# Side-chain swaps in a minibinder against dTTP/UTP pyrophosphatase

The target is dTTP/UTP pyrophosphatase from Deinococci.

Target sequence: MDPRIVLASRSPRRLALLVSIGLDVEVAPADVPETRGAGEPPSDMVARLARDKARAVAERFTGALVIAADTTVAIDDEVLEKPRDAHENTAFLRRLAGRTHVVHTGHCLMLDGRSAREVRTTEVRFRPLDDAEIGWYVASGEGLDKAGGYAVQGLGACLVDTIAGCYTNVVGLSLPSVIASARGLGVRLV

Starting binder sequence: NDDDGGDEEEDDNKFFEEAIEIIKENWPSYKAVMERLASEEIGRMSEDEMIAYARNRFKRSRQ

Every structure and outcome described here is a computed prediction, not a measurement.

## F15L

In the starting design, F15 in the binder's first helix rests against target V27 and P29. Swapping it for leucine is computed to be strongly favorable, and this variant becomes the parent sequence.

The leucine keeps target V27, gives up P29 and reaches R10, P12 and the target's own L15. The whole binder shifts as well. Its D12 forms a salt bridge with target R10, its N26 hydrogen-bonds to the backbone of target G154, and its I23 meets target S20, while its M34 leaves target I21 and L175. The smaller side chain probably lets the helix seat better, so the benefit may be spread along the interface.

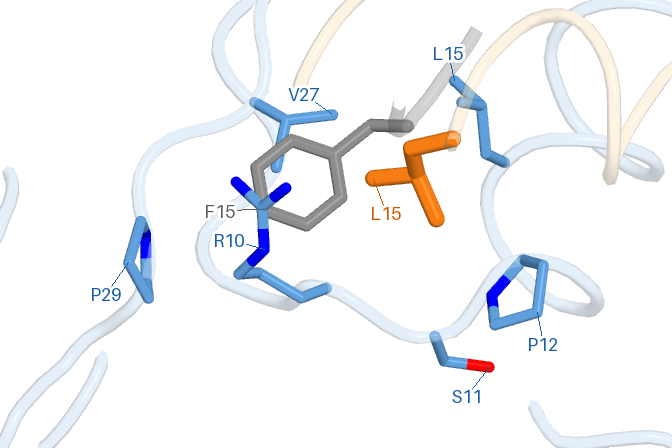
F15L, with the old side chain in gray, the new one in orange, and target R10, S11, P12, L15, V27 and P29 in blue. Only one of the repeated predictions is pictured each time, with dashes for its possible hydrogen bonds; a bond that most other predictions lack is treated as absent in the text.

## F58W

Binder F58, in the third helix, only grazes target D24. With tryptophan in its place, computed binding goes up, and the swap is carried forward.

The larger ring lies near target L15, V25 and V27, though it touches them only lightly. Elsewhere, binder R57 gains a salt bridge with target D24, and binder I23 loses target S20. The indole may loosely cover this nonpolar patch or help position the third helix, but its direct contacts are too faint to settle the reason.

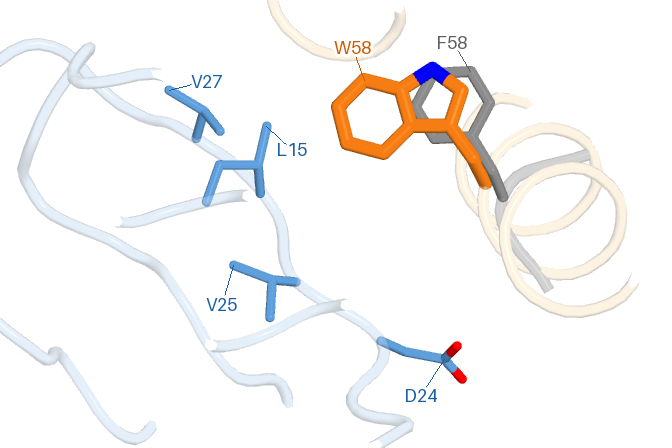
F58W beside target L15, D24, V25 and V27.

## A19F

This variant puts phenylalanine in place of binder A19, whose methyl group sits against target L15 and A16 from the first helix. The swap is predicted to be severely damaging, and the parent sequence keeps alanine.

No reliable bound arrangement emerges, so there are no new contacts to interpret. The likely explanation is steric: where two helices approach closely enough for alanine to make contact, an aromatic ring may have no room without forcing them apart.

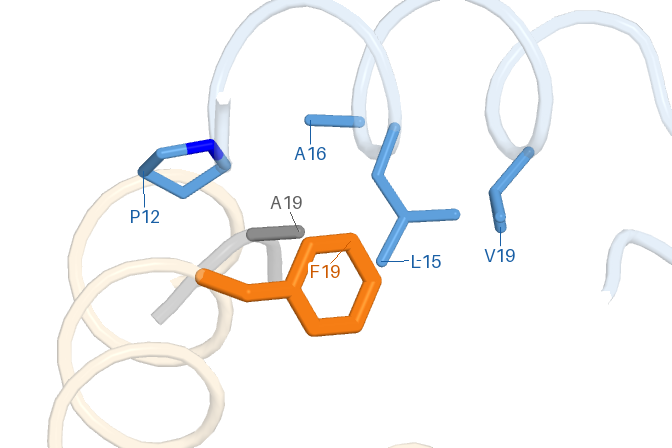
A19F with target P12, L15, A16 and V19.

## Y53N

Y53, in the binder's third helix, lies over target G22 and here becomes asparagine. Computed binding is essentially unchanged, and the swap is not retained.

Asparagine makes no consistent contact with the target. Binder R57 now touches G22 instead, while binder M50 loses target S20. The tyrosine ring therefore seems dispensable, perhaps because a neighbor can cover the same part of the target loop.

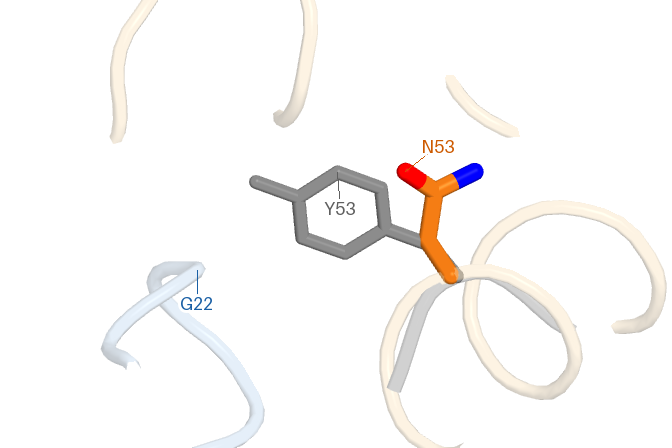
Y53N next to target G22.

## A54V

Binder A54, also in the third helix, is in marginal contact with target V19. Enlarging it to valine is computed to be unfavorable, so alanine stays.

Valine does make firmer contact with V19, and binder W58 settles against target L15. However, binder Y30 loses its packing against target Q153, and binder Y53 comes away from target G22. The added bulk may nudge the helices out of their preferred arrangement, and valine is also a poorer helix former than alanine. A closer local contact need not improve the whole interface.

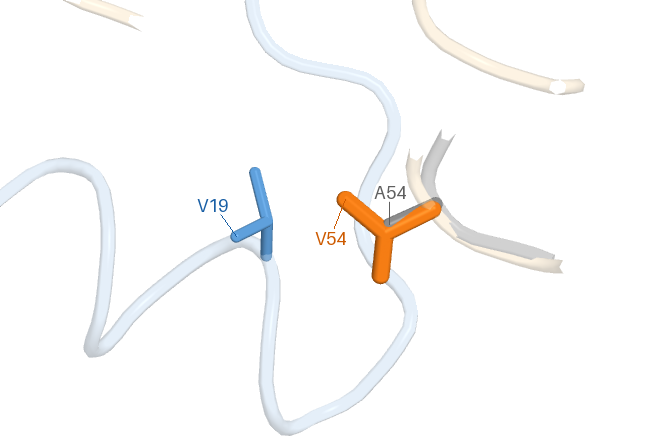
A54V next to target V19.

## L37I

At the end of the first helix, binder L37 meets a nonpolar patch formed by target L175, P176 and I179. Its isomer isoleucine is predicted to be tolerated, with no clear gain, and the parent sequence stays as it is.

Isoleucine holds on to L175 and P176 and trades I179 for target I21. The patch appears to accept either branching pattern in a hydrophobic side chain of this size.

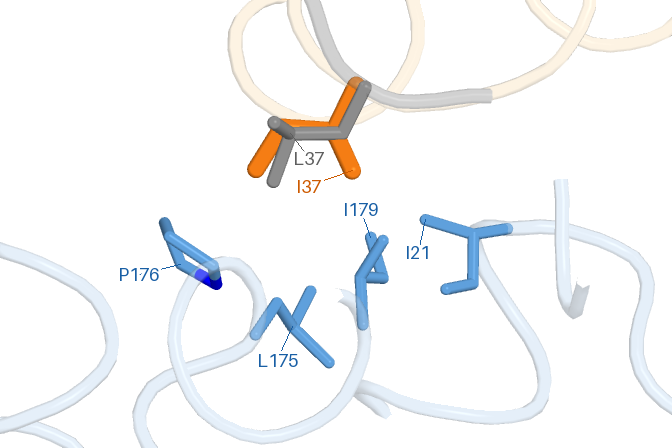
L37I among target I21, L175, P176 and I179.

## Y30F

Binder Y30, in the first helix, nestles against target A16, L17, S20 and Q153, and also hydrogen-bonds to Q153. Phenylalanine, which lacks the hydroxyl, leaves computed binding about level and is not carried forward.

The hydrogen bond disappears, but the ring keeps the same neighbors, and binder V33 picks up target T168. This suggests that the ring does most of the work here. A hydrogen bond can add little overall when its partners could otherwise bond to water.

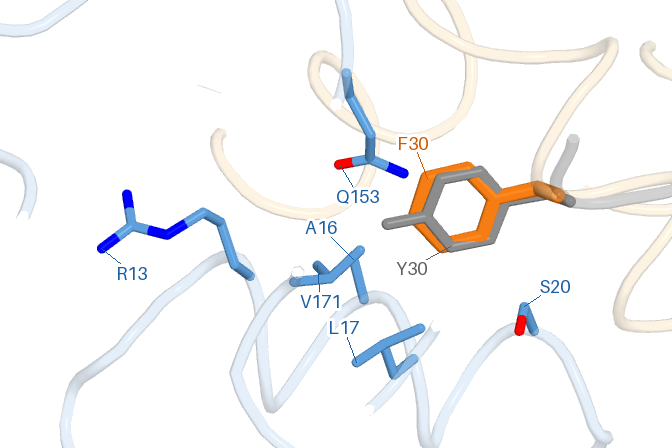
Y30F with target R13, A16, L17, S20, Q153 and V171.

## E18D

E18 in the binder's first helix leans on target P12, and aspartate shortens it by a methylene while keeping the charge. The variant is computed to be neutral, so glutamate remains.

Aspartate still reaches P12. Neither residue forms a salt bridge with the target, which fits a simple surface contact that is insensitive to this difference in length.

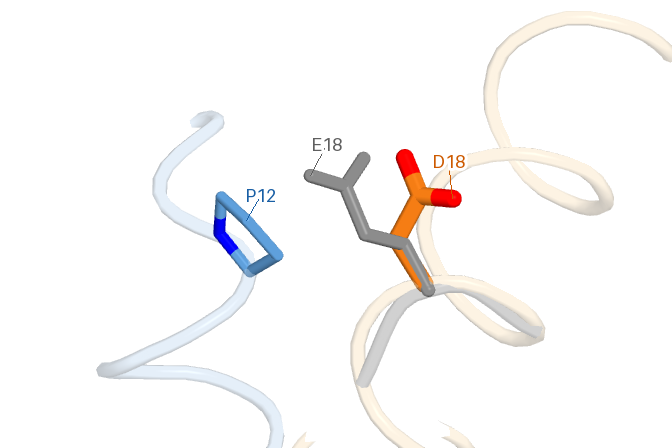
E18D beside target P12.

## I22F

Binder I22, one helical turn from A19, fits against target P12, R13 and A16. When it becomes phenylalanine, computed binding goes down, and the swap is dropped.

The ring retains only R13, and a new hydrogen bond from binder S29 to target Q153 does not make up the difference. Compact, branched isoleucine probably matches the start of this target helix better than a long, flat ring can. Hydrophobicity alone does not seem to be enough.

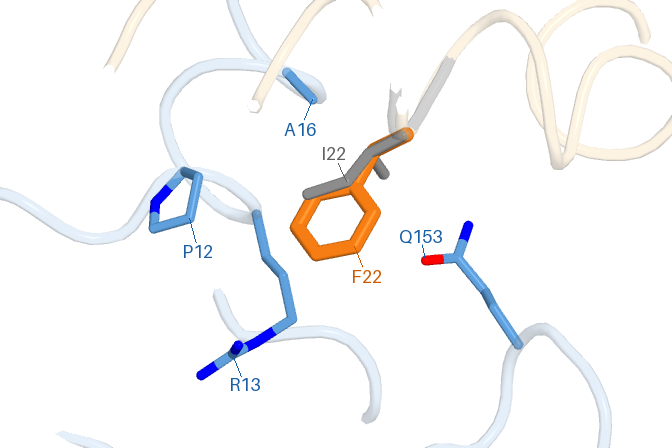
I22F with target P12, R13, A16 and Q153.

## L37Y

This variant swaps binder L37, which contacts target L175, P176 and I179, for tyrosine. It is predicted to be advantageous and becomes the parent sequence, which now carries F15L, F58W and L37Y.

Tyrosine touches the same target residues, and farther back along the helix binder F16 gains contact with target V19. Since isoleucine makes no difference here, the broader aromatic face may be what helps, and such rings often sit well against proline. The unchanged partners leave that uncertain, and a small adjustment of the helix could also contribute.

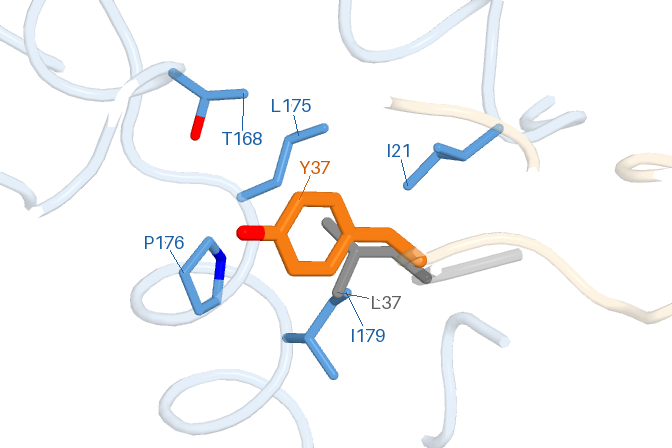
L37Y among target I21, T168, L175, P176 and I179.

## F16V

In the parent sequence, F16 of the first helix now rests on target V19. A swap to valine is computed to be unfavorable, and phenylalanine is kept.

Valine loses V19 and merely brushes target L15. It is probably too short to span the gap that the ring fills, and its weaker preference for helices may add to the cost.

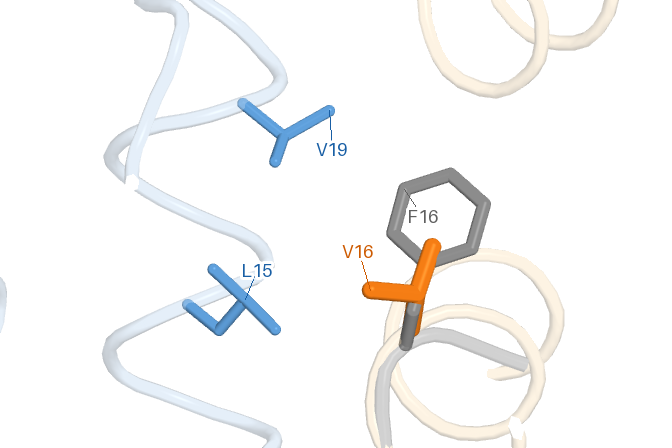
F16V near target L15 and V19.

## W58L

Binder W58, which at this stage only skims target V25, is replaced by leucine. Computed binding goes down, so tryptophan remains in the parent sequence.

Leucine finds no lasting target contact, and binder F16 moves from target V19 to target L15. Tryptophan is thus favored over both phenylalanine and leucine despite touching the target so lightly. One possible reason is that its bulk supports nearby binder side chains in useful positions.

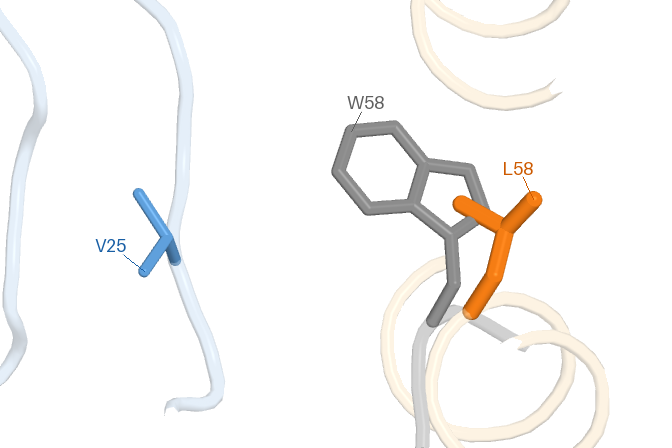
W58L near target V25.

## A38G

A38, in the binder loop after the first helix, touches target I21. Removing its methyl group with a swap to glycine is predicted to be tolerated, without benefit, and the parent sequence is unchanged.

Glycine keeps only a faint contact with I21. The methyl group apparently contributes little, and a loop generally accommodates glycine more readily than the middle of a helix does.

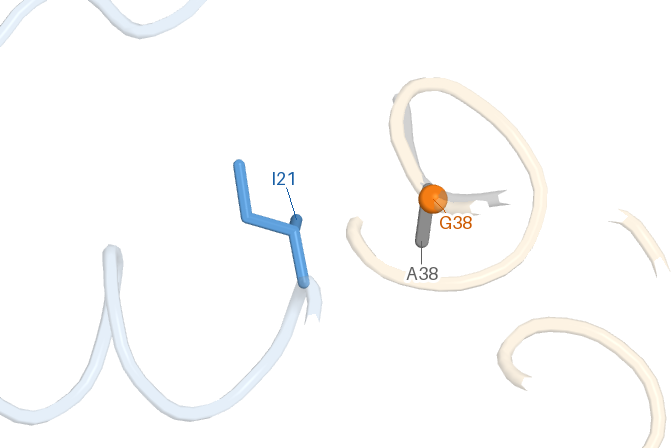
A38G beside target I21.

## S29Q

Binder S29, in the first helix, both touches target Y167 and hydrogen-bonds to it. With the longer glutamine here, computed binding hardly moves, and serine stays.

Glutamine remains against Y167 but loses the hydrogen bond. Either that bond is worth little or contact from the longer side chain compensates for it.

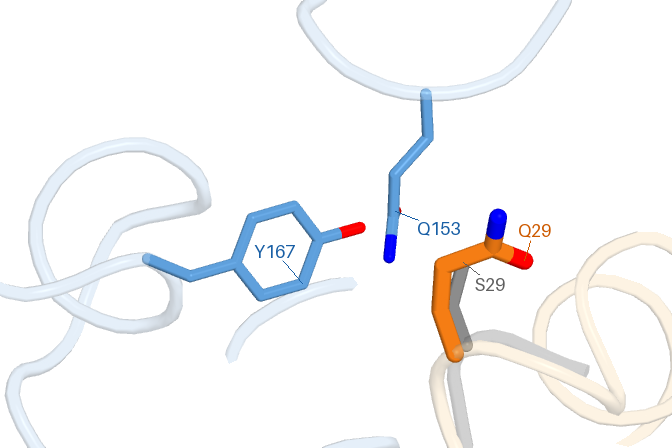
S29Q with target Q153 and Y167.

## D11E

Early in the first helix, binder D11 is linked to target R10 by a backbone hydrogen bond. Lengthening it to glutamate is computed to make no real difference, and the swap is not adopted.

The same bond persists in the variant. That is consistent with a main-chain interaction that depends little on side-chain length, particularly when the negative charge is preserved.

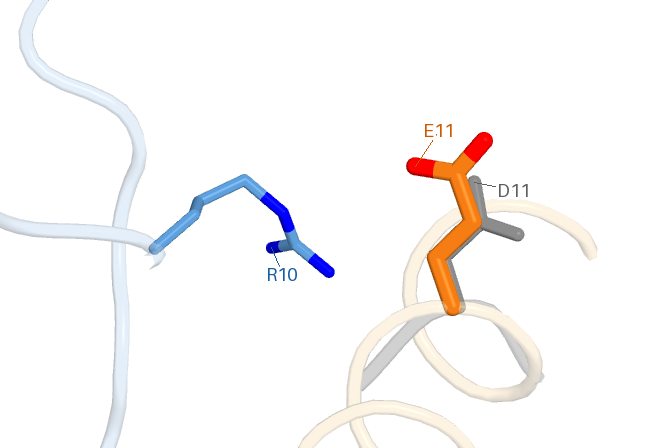
D11E next to target R10.

## Y37R

Binder Y37 covers target L175, P176 and I179, and this variant makes it arginine. The swap is predicted to be highly damaging, so tyrosine is retained.

The binder can no longer be placed on the target with confidence, which leaves the cause to inference. Leucine, isoleucine and tyrosine all offer this patch a substantial nonpolar surface without a charge. Arginine would bring a charged group that is costly to remove from water, and these target side chains cannot pair with it.

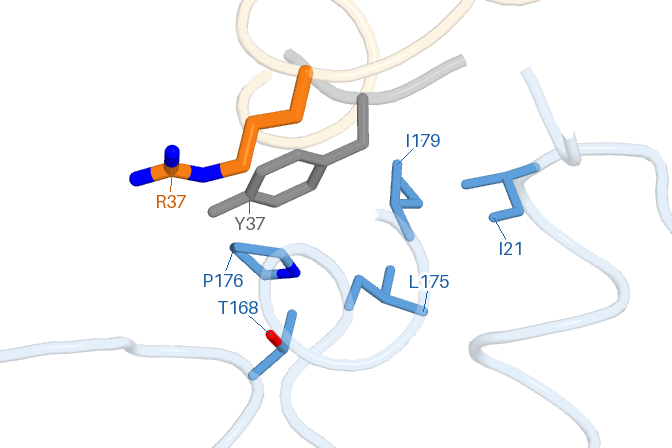
Y37R among target I21, T168, L175, P176 and I179.

## F15L, F58W and L37Y together

The best design of the series combines F15L, F58W and L37Y. Its computed binding is far better than that of the starting design, and its interface is predicted with confidence.

Final binder sequence: NDDDGGDEEEDDNKLFEEAIEIIKENWPSYKAVMERYASEEIGRMSEDEMIAYARNRWKRSRQ

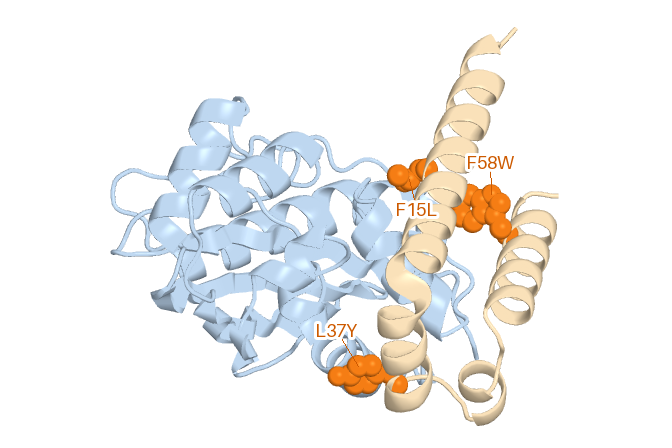
The final complex, with the target in pale blue, the binder in pale orange, and the side chains from F15L, F58W and L37Y as orange spheres.

The predictions favor a binder whose first helix carries most of the interface, with nonpolar side chains sized to each site. Binder position 15 prefers leucine to phenylalanine against target R10, P12, L15 and V27. Position 19 suits a small alanine against target L15 and A16, and position 22 a compact isoleucine against P12, R13 and A16. Aromatic rings do well at position 16 against target V19, at position 30 against A16, L17, S20 and Q153, and at position 37 against L175, P176 and I179. In the third helix, the preferred residues are alanine at 54 and tryptophan at 58.

Salt bridges from binder D12 to target R10 and from binder R57 to target D24 accompany the predicted gains, as does the hydrogen bond from binder N26 to target G154, though no variant tests these directly. Binder positions 11, 18, 29, 38 and 53 each accept the single swap tried, and the hydrogen bonds from binder S29 and Y30 appear individually dispensable.

Above all, the predictions argue against a bulky ring at binder position 19 and arginine at 37. They also disfavor phenylalanine at 22, valine at 54, and trading the large aromatic side chains at 16 and 58 for smaller aliphatic ones.